User: What is the target, and where does the binder sit?

Expert: It is 5-carboxymethyl-2-hydroxymuconate Delta-isomerase from Thiomicrorhabdus. The site spans two helical stretches and neighbouring loops. Every structure and outcome here is computed, and none is measured.

User: Here is the target: MPHIILEYSQDTIPDNVVKTMVSSAYDAVKSTGLFDEANLKVRAHPVTHYQLGLLDCGFIHVMCRIHSGKTDEQKRLLTQTVLKNLEGLFKGSVVITVEVVDMDKSTYAKALVSGES

And the starting nanobody: QVQLQESGGGSVQAGGSLRLSCVASGSIDGVFLIDWYRQAPGKQRELVAGIFVNGQTMYGDFVKGRFTISRDNAKNTVYLQMDSLKPEDTAVYYCAALKFLRGGRSEQYWGHGTQVTVSS

Structure prediction before any mutation:
Amino acid sequence: MPHIILEYSQDTIPDNVVKTMVSSAYDAVKSTGLFDEANLKVRAHPVTHYQLGLLDCGFIHVMCRIHSGKTDEQKRLLTQTVLKNLEGLFKGSVVITVEVVDMDKSTYAKALVSGES
Amino acid sequence: QVQLQESGGGSVQAGGSLRLSCVASGSIDGVFLIDWYRQAPGKQRELVAGIFVNGQTMYGDFVKGRFTISRDNAKNTVYLQMDSLKPEDTAVYYCAALKFLRGGRSEQYWGHGTQVTVSS
Repeated sequence: MPHIILEYSQDTIPDNVVKTMVSSAYDAVKSTGLFDEANLKVRAHPVTHYQLGLLDCGFIHVMCRIHSGKTDEQKRLLTQTVLKNLEGLFKGSVVITVEVVDMDKSTYAKALVSGES
Repeated sequence: QVQLQESGGGSVQAGGSLRLSCVASGSIDGVFLIDWYRQAPGKQRELVAGIFVNGQTMYGDFVKGRFTISRDNAKNTVYLQMDSLKPEDTAVYYCAALKFLRGGRSEQYWGHGTQVTVSS
């Protein structure tokens, strides 16, 4: 099931835009048609301690953790769509990277814990 | 420096409409978000609506559905259409702009505000 995890430079990216970053990534993943929307899980983690090479900017890194079995073309569609949506929010001063990480479906577990018995 | 000029405030009866305008000028390269805040007497300033450089919008929970933000890029102007106004919408409305500086940090610029008064 897709887990979409954003890590971002807390000291450069204002708190008031983070909710929109999450919804932008959510909408990007949904728009690919690759997943059941009910299974999307998107979240953002502020990063307080980091060093970039010779880059004088902030960063957003997105890890798209998905079940194995998608083709390279499907994975490229996913990363390019997420990148495009996020970069559209900004004008300069942030580097954005997106990757796909395959998860082994046979060792993945999920439960909905409800109040019904 | 970014300069923001609000206009369109005034007095209106409950149920009425107003359209606020915010014109951005100065060093506006790098501005990626223009938004509206409001502050009523004795209350904290709160987000009303915002519009990103790509046209994506955001709204405060309390105003979604009644207010619409839009932009005319040719005029560097952002509009806030306020419909179905209620007395609790009475406040000073501020335009703000968010811009990245060198080093990736952001800076927020504020207009002087425009009064909106909604009478019952």

Numbering is sequential along each chain, with no antibody scheme. Each round changes the parent, the best design so far. Does F32L improve the fit?

Expert: No, predicted binding is far worse. In the parent, F32 of CDR1 rests against target F90. With leucine, no reliable complex emerges, suggesting that a smaller aliphatic side chain cannot replace the ring.

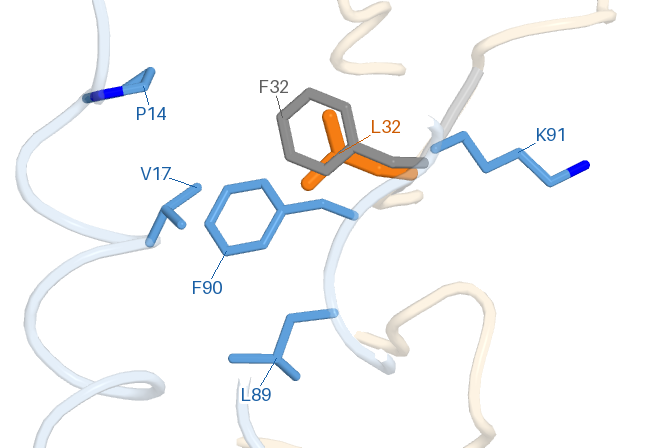
F32L near target V17, F90 and K91, with the old side chain gray, the new one orange and target residues blue. Dashes in these pictures mark polar contacts in a single prediction; the discussion ignores those that don't recur across predictions.

User: Real talk, is M58Q good or bad news?

Expert: Good news: predicted binding rises. The CDR2 methionine only grazes target N16 and T20, whereas glutamine hydrogen-bonds to T20. Binder D61 also gains a salt bridge with target K19. An amide probably suits these polar neighbours better. This becomes the parent.

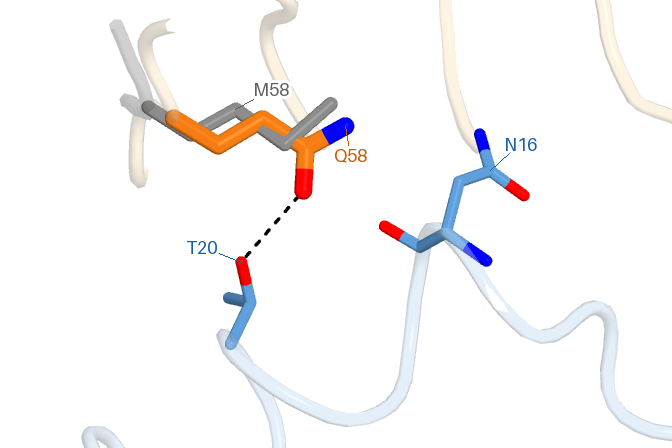
M58Q beside target N16 and T20.

User: Would you class S106T as affinity-enhancing, affinity-reducing or neutral?

Expert: Neutral, as modelled. Both residues lie against target P14 from CDR3. Threonine adds a hydrogen bond to the target's T12 backbone, without evident benefit, so serine stays.

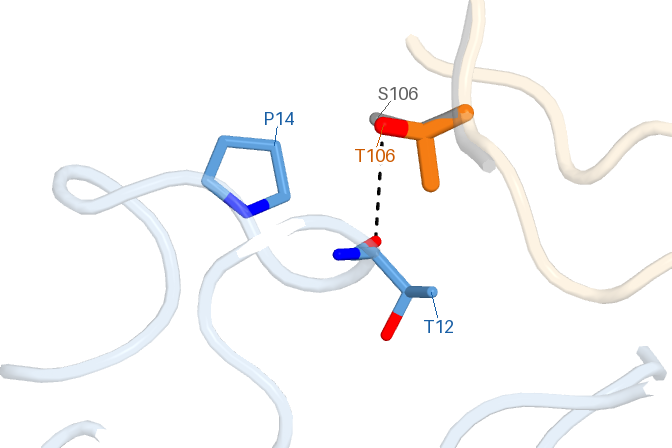
S106T beside target T12 and P14.

User: What is the impact of L101G?

Expert: Predicted binding strength increases. The CDR3 leucine just brushes target S93, and glycine makes no lasting contact. Binder F100 gains contact with target I13, while binder V53 leaves target L89 and binder N54 loses its backbone-to-backbone bond with target G88. These shifts don't clearly explain the gain, though glycine may let the loop settle more comfortably. L101G is carried forward.

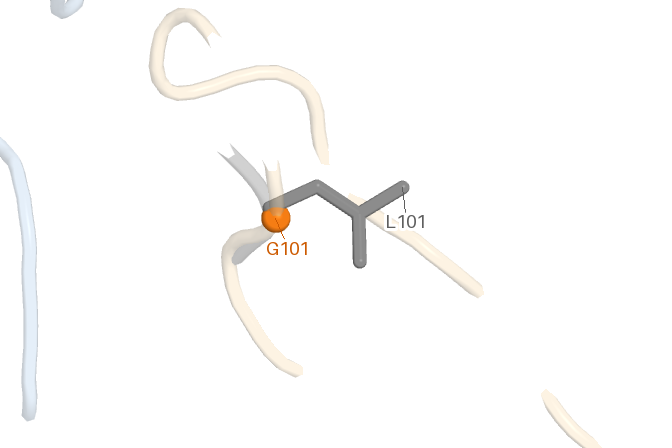
L101G, with no target residue close enough to draw.

User: How would the binder fare with G30N?

Expert: Likely on par with the parent. Either residue only skims target K91, so this CDR1 position seems peripheral. New backbone hydrogen bonds, from binder D29 to target K91 and binder S106 to target T12, bring no clear advantage. Glycine stays.

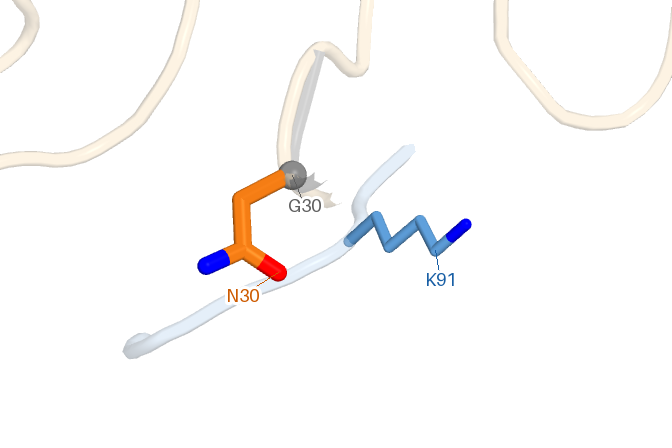
G30N beside target K91.

User: Does F52A+L98F+G104R improve complementarity?

Expert: No, predicted binding worsens greatly, with no dependable pose. In the parent, F52 of CDR2 covers target V17, T20 and L89. In CDR3, L98 meets target P14, and G104 skirts the target's loops near D56. Alanine could leave a hollow and the larger residues could crowd, but their effects cannot be separated.

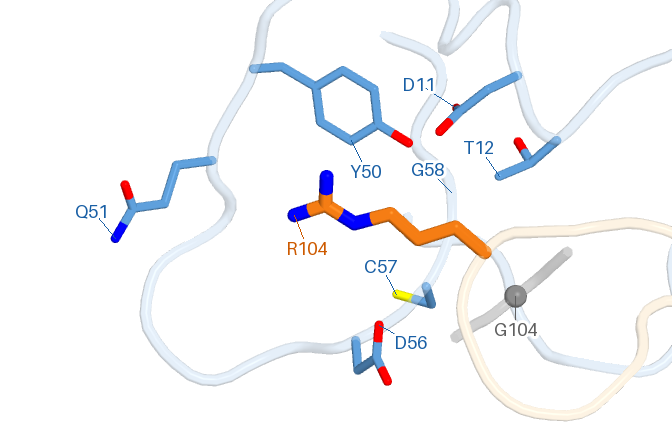
G104R near target D11, T12, D56 and C57.

User: Is G30S+F52A+N54S good or bad news?

Expert: Bad news: predicted binding suffers badly, again without a credible complex. Binder G30 is marginal, but N54 in the parent's CDR2 touches target G88 and L89 and hydrogen-bonds to the G88 backbone, which shorter serine might not reach. F52A is common to this round and the previous one, making it a suspect, though it is not isolated.

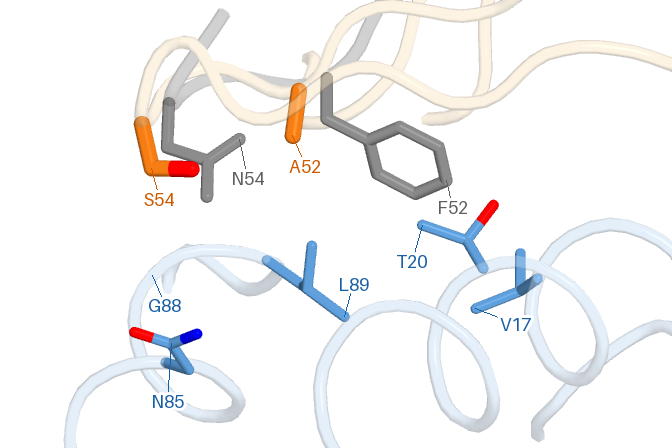
F52A and N54S near target V17, T20, G88 and L89.

User: How would you classify F32R?

Expert: Strongly affinity-reducing, by prediction. Arginine keeps phenylalanine's contacts with target F90 and K91, and adds hydrogen bonds to their backbones and to target S93. However, binder V53 loses target F90, and binder F100 loses target I13 and G92. Together with F32L, this suggests that the position needs an aromatic ring, which extra hydrogen bonds don't replace.

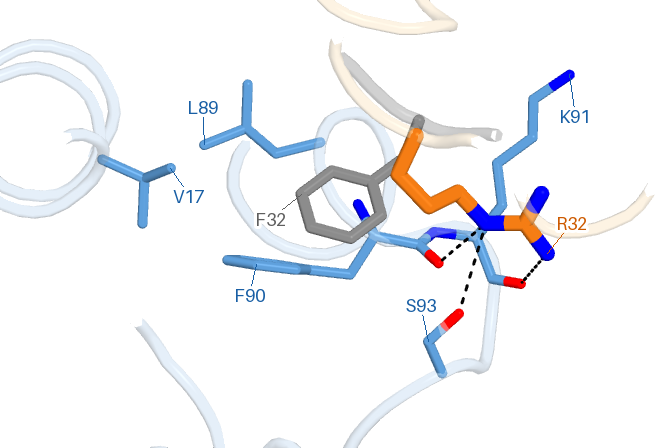
F32R near target F90, K91 and S93.

User: What does F52M+V53T+S106P do to binding strength?

Expert: It drops sharply in the prediction, and no trustworthy pose remains. Methionine removes the binder's ring from target V17, T20 and L89. Threonine puts a hydroxyl where CDR2's valine meets target F90 and K91, and proline constrains CDR3 beside target P14. Any of these could contribute.

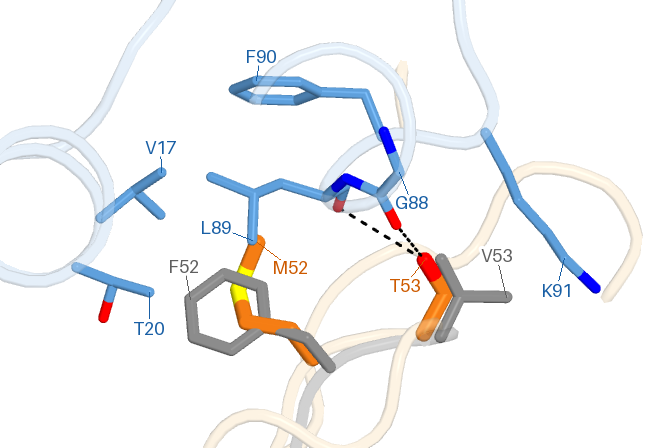
V53T and F52M near target V17, T20, L89 and F90.

User: How would D35E+Q56R+Q108R fare against the parent?

Expert: Likely better. In CDR1, E35 keeps aspartate's hydrogen bond to target N16. In CDR2, R56 retains glutamine's contacts with target T20, S23 and L89, and adds contact with S24, a bond to the S23 backbone and a salt bridge with D27. In CDR3, R108 hydrogen-bonds to target N16, where glutamine had no steady contact.

Binder Q58 also bonds to target N16 and binder S106 to the target's T12 backbone, while binder Y37 loses its bond to N16 and binder D61 its salt bridge. Longer side chains plausibly reach these polar partners better, but no single mutation can take the credit. All three enter the parent.

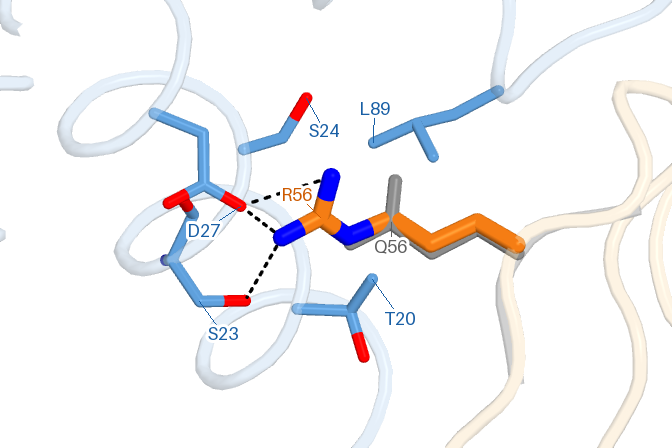
Q56R beside target T20, S23, S24, D27 and L89.

User: Does R56Y improve the fit?

Expert: No, predicted binding is about unchanged. Tyrosine lies along target T20, S24 and L89 as arginine does, and trades the salt bridge and S23 bonds for hydrogen bonds to target D27 and N85. A large side chain with a polar tip seems sufficient, even uncharged. Arginine stays.

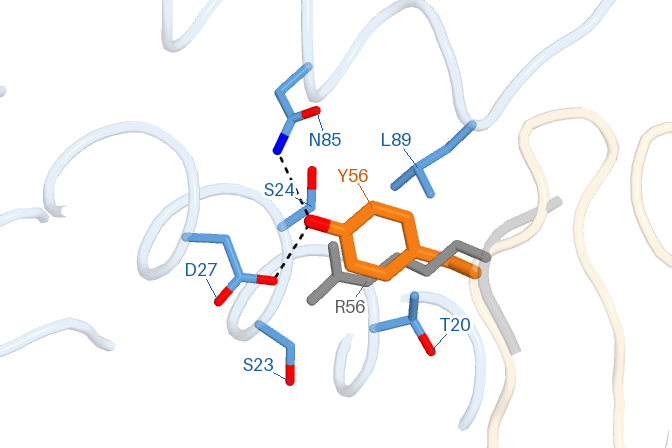
R56Y beside target S24, D27, N85 and L89.

User: Good or bad news for G30S+G104D+S106A?

Expert: Bad news: predicted binding falls. Binder S30, like glycine, hardly meets target K91. Binder D104 makes firmer contact with target C57 and hydrogen-bonds to S93, but brings its negative charge close to target D56. Binder A106 keeps the P14 contact and the backbone pairing with target T12, but loses serine's additional bond there. Binder F32 and F100 also lose target K91 and V94, respectively. Repulsion is a plausible cause, though untested alone.

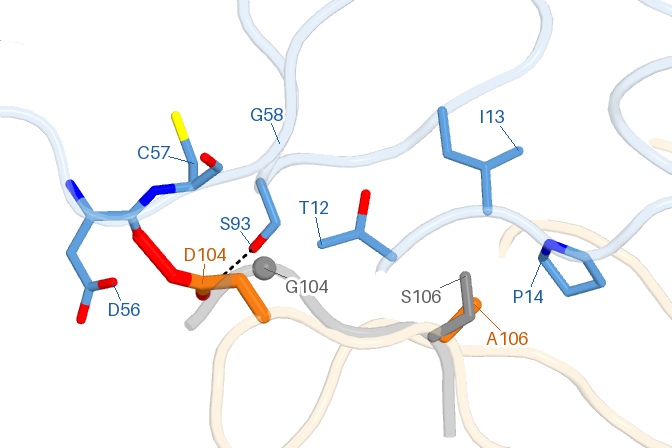
G104D and S106A near target T12, P14, D56 and S93.

User: Which class does G30S+F52I+F100I fall into?

Expert: Strongly affinity-reducing in the prediction, with no convincing complex. Besides the peripheral change at 30, the binder loses the F52 ring and the F100 ring, which in the parent spans target F90, G92, S93 and V94. Branched isoleucine may cover these surfaces poorly, but the blame cannot be divided.

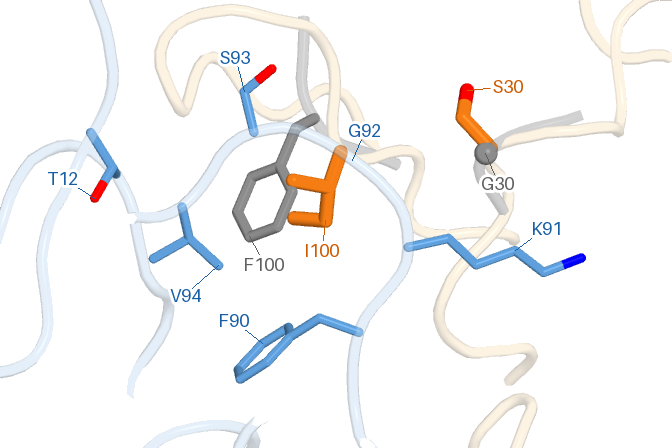
F100I and G30S, laid onto the earlier design's pose, near target F90, K91, G92 and V94.

User: What is the impact of F52H?

Expert: Predicted binding strength decreases greatly. Histidine still touches target T20 and L89 but loses V17. Hydrogen bonds from binder N54 to target G88 and binder Q58 to target N16 disappear, as does binder R105's salt bridge with target D11. This mutation isolates position 52, and suggests that a smaller, polar ring is inadequate on this largely hydrophobic patch.

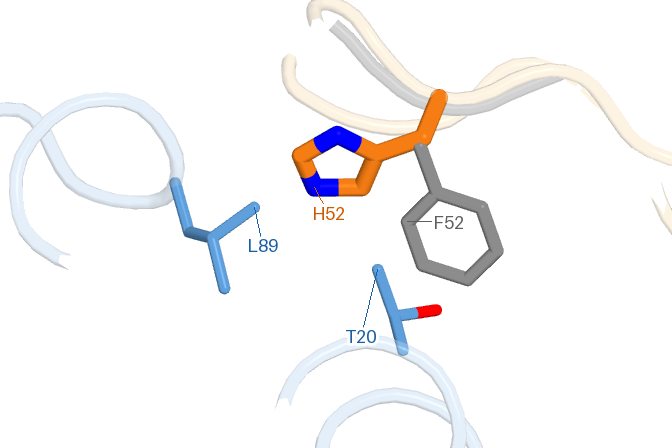
F52H near target T20 and L89, with the old binder laid onto the new pose.

User: How would G30A+F52L+V53T fare?

Expert: Likely far worse than the parent. Binder A30 remains marginal, and leucine reaches the same target residues as phenylalanine. Binder T53 keeps target F90 and K91, but swaps valine's packing against L89 for a hydrogen bond to its backbone. Binder N54, R56 and S106 lose bonds to the target's backbone. Lost ring area or added polarity may unsettle the interface, though neither is isolated.

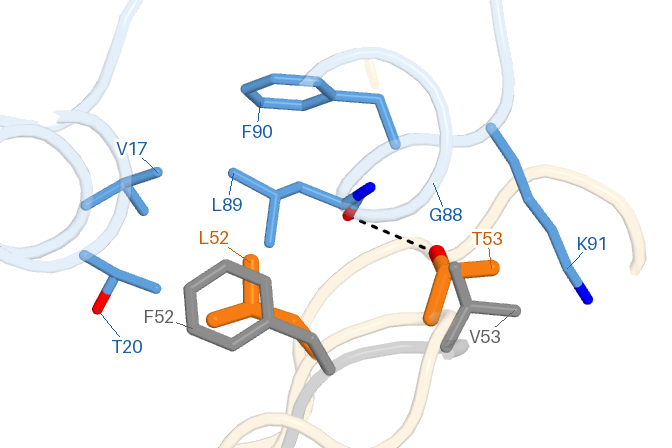
V53T and F52L near target V17, T20, L89 and F90.

User: Does L33F+R56K+F100L improve complementarity?

Expert: No, predicted binding worsens. In CDR1, F33 meets target V17 more fully than leucine does. Binder K56 keeps the salt bridge with target D27 but loses S23 and S24. Binder L100 holds target G92 and V94 and gains T12, but gives up F90 and S93. CDR3's backbone bonds also rearrange around target D11 and T12. The losses may outweigh the gains, and the parent stands.

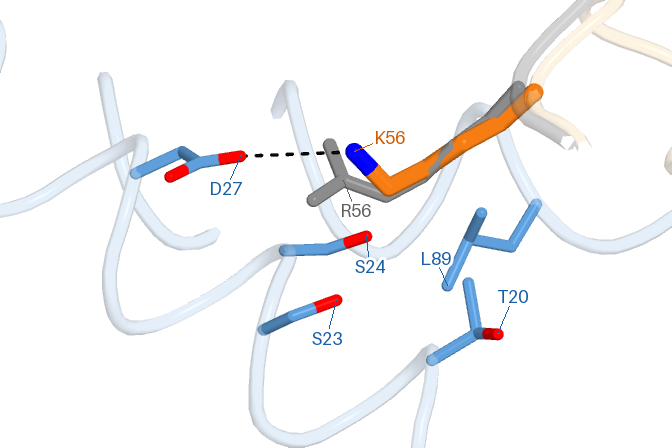
R56K near target T20, S23, S24, D27 and L89.

User: Which design is best overall?

Expert: The one carrying D35E+Q56R+M58Q+L101G+Q108R, predicted to bind far better than the start, with a confidently modelled interface: QVQLQESGGGSVQAGGSLRLSCVASGSIDGVFLIEWYRQAPGKQRELVAGIFVNGRTQYGDFVKGRFTISRDNAKNTVYLQMDSLKPEDTAVYYCAALKFGRGGRSERYWGHGTQVTVSS

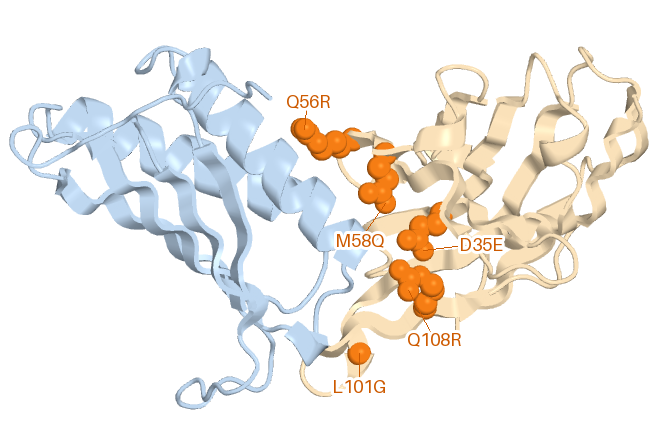
The final complex, with the target pale blue, the binder pale orange and side chains that differ from the start as orange spheres.

User: So what does this target want from a binder?

Expert: The predictions favor a hydrophobic centre, with binder F32 and F52 covering target V17, T20, L89, F90 and K91. Binder V53 and F100 extend it, although their replacements appear only in combinations.

Around that centre, they favor polar side chains with reach: binder Q58 at target T20, joined by E35 and R108 at target N16, and arginine or tyrosine at binder 56 facing target D27. In the final model, binder N54 bonds to target G88, while R105 and S106 hold target D11 and T12. Glycine is preferred to leucine at binder 101, and positions 30 and 106 tolerate asparagine and threonine, respectively.

They argue against replacing the phenylalanines at binder 32 and 52, even for extra hydrogen bonds, and, more tentatively, against placing a negative charge beside target D56.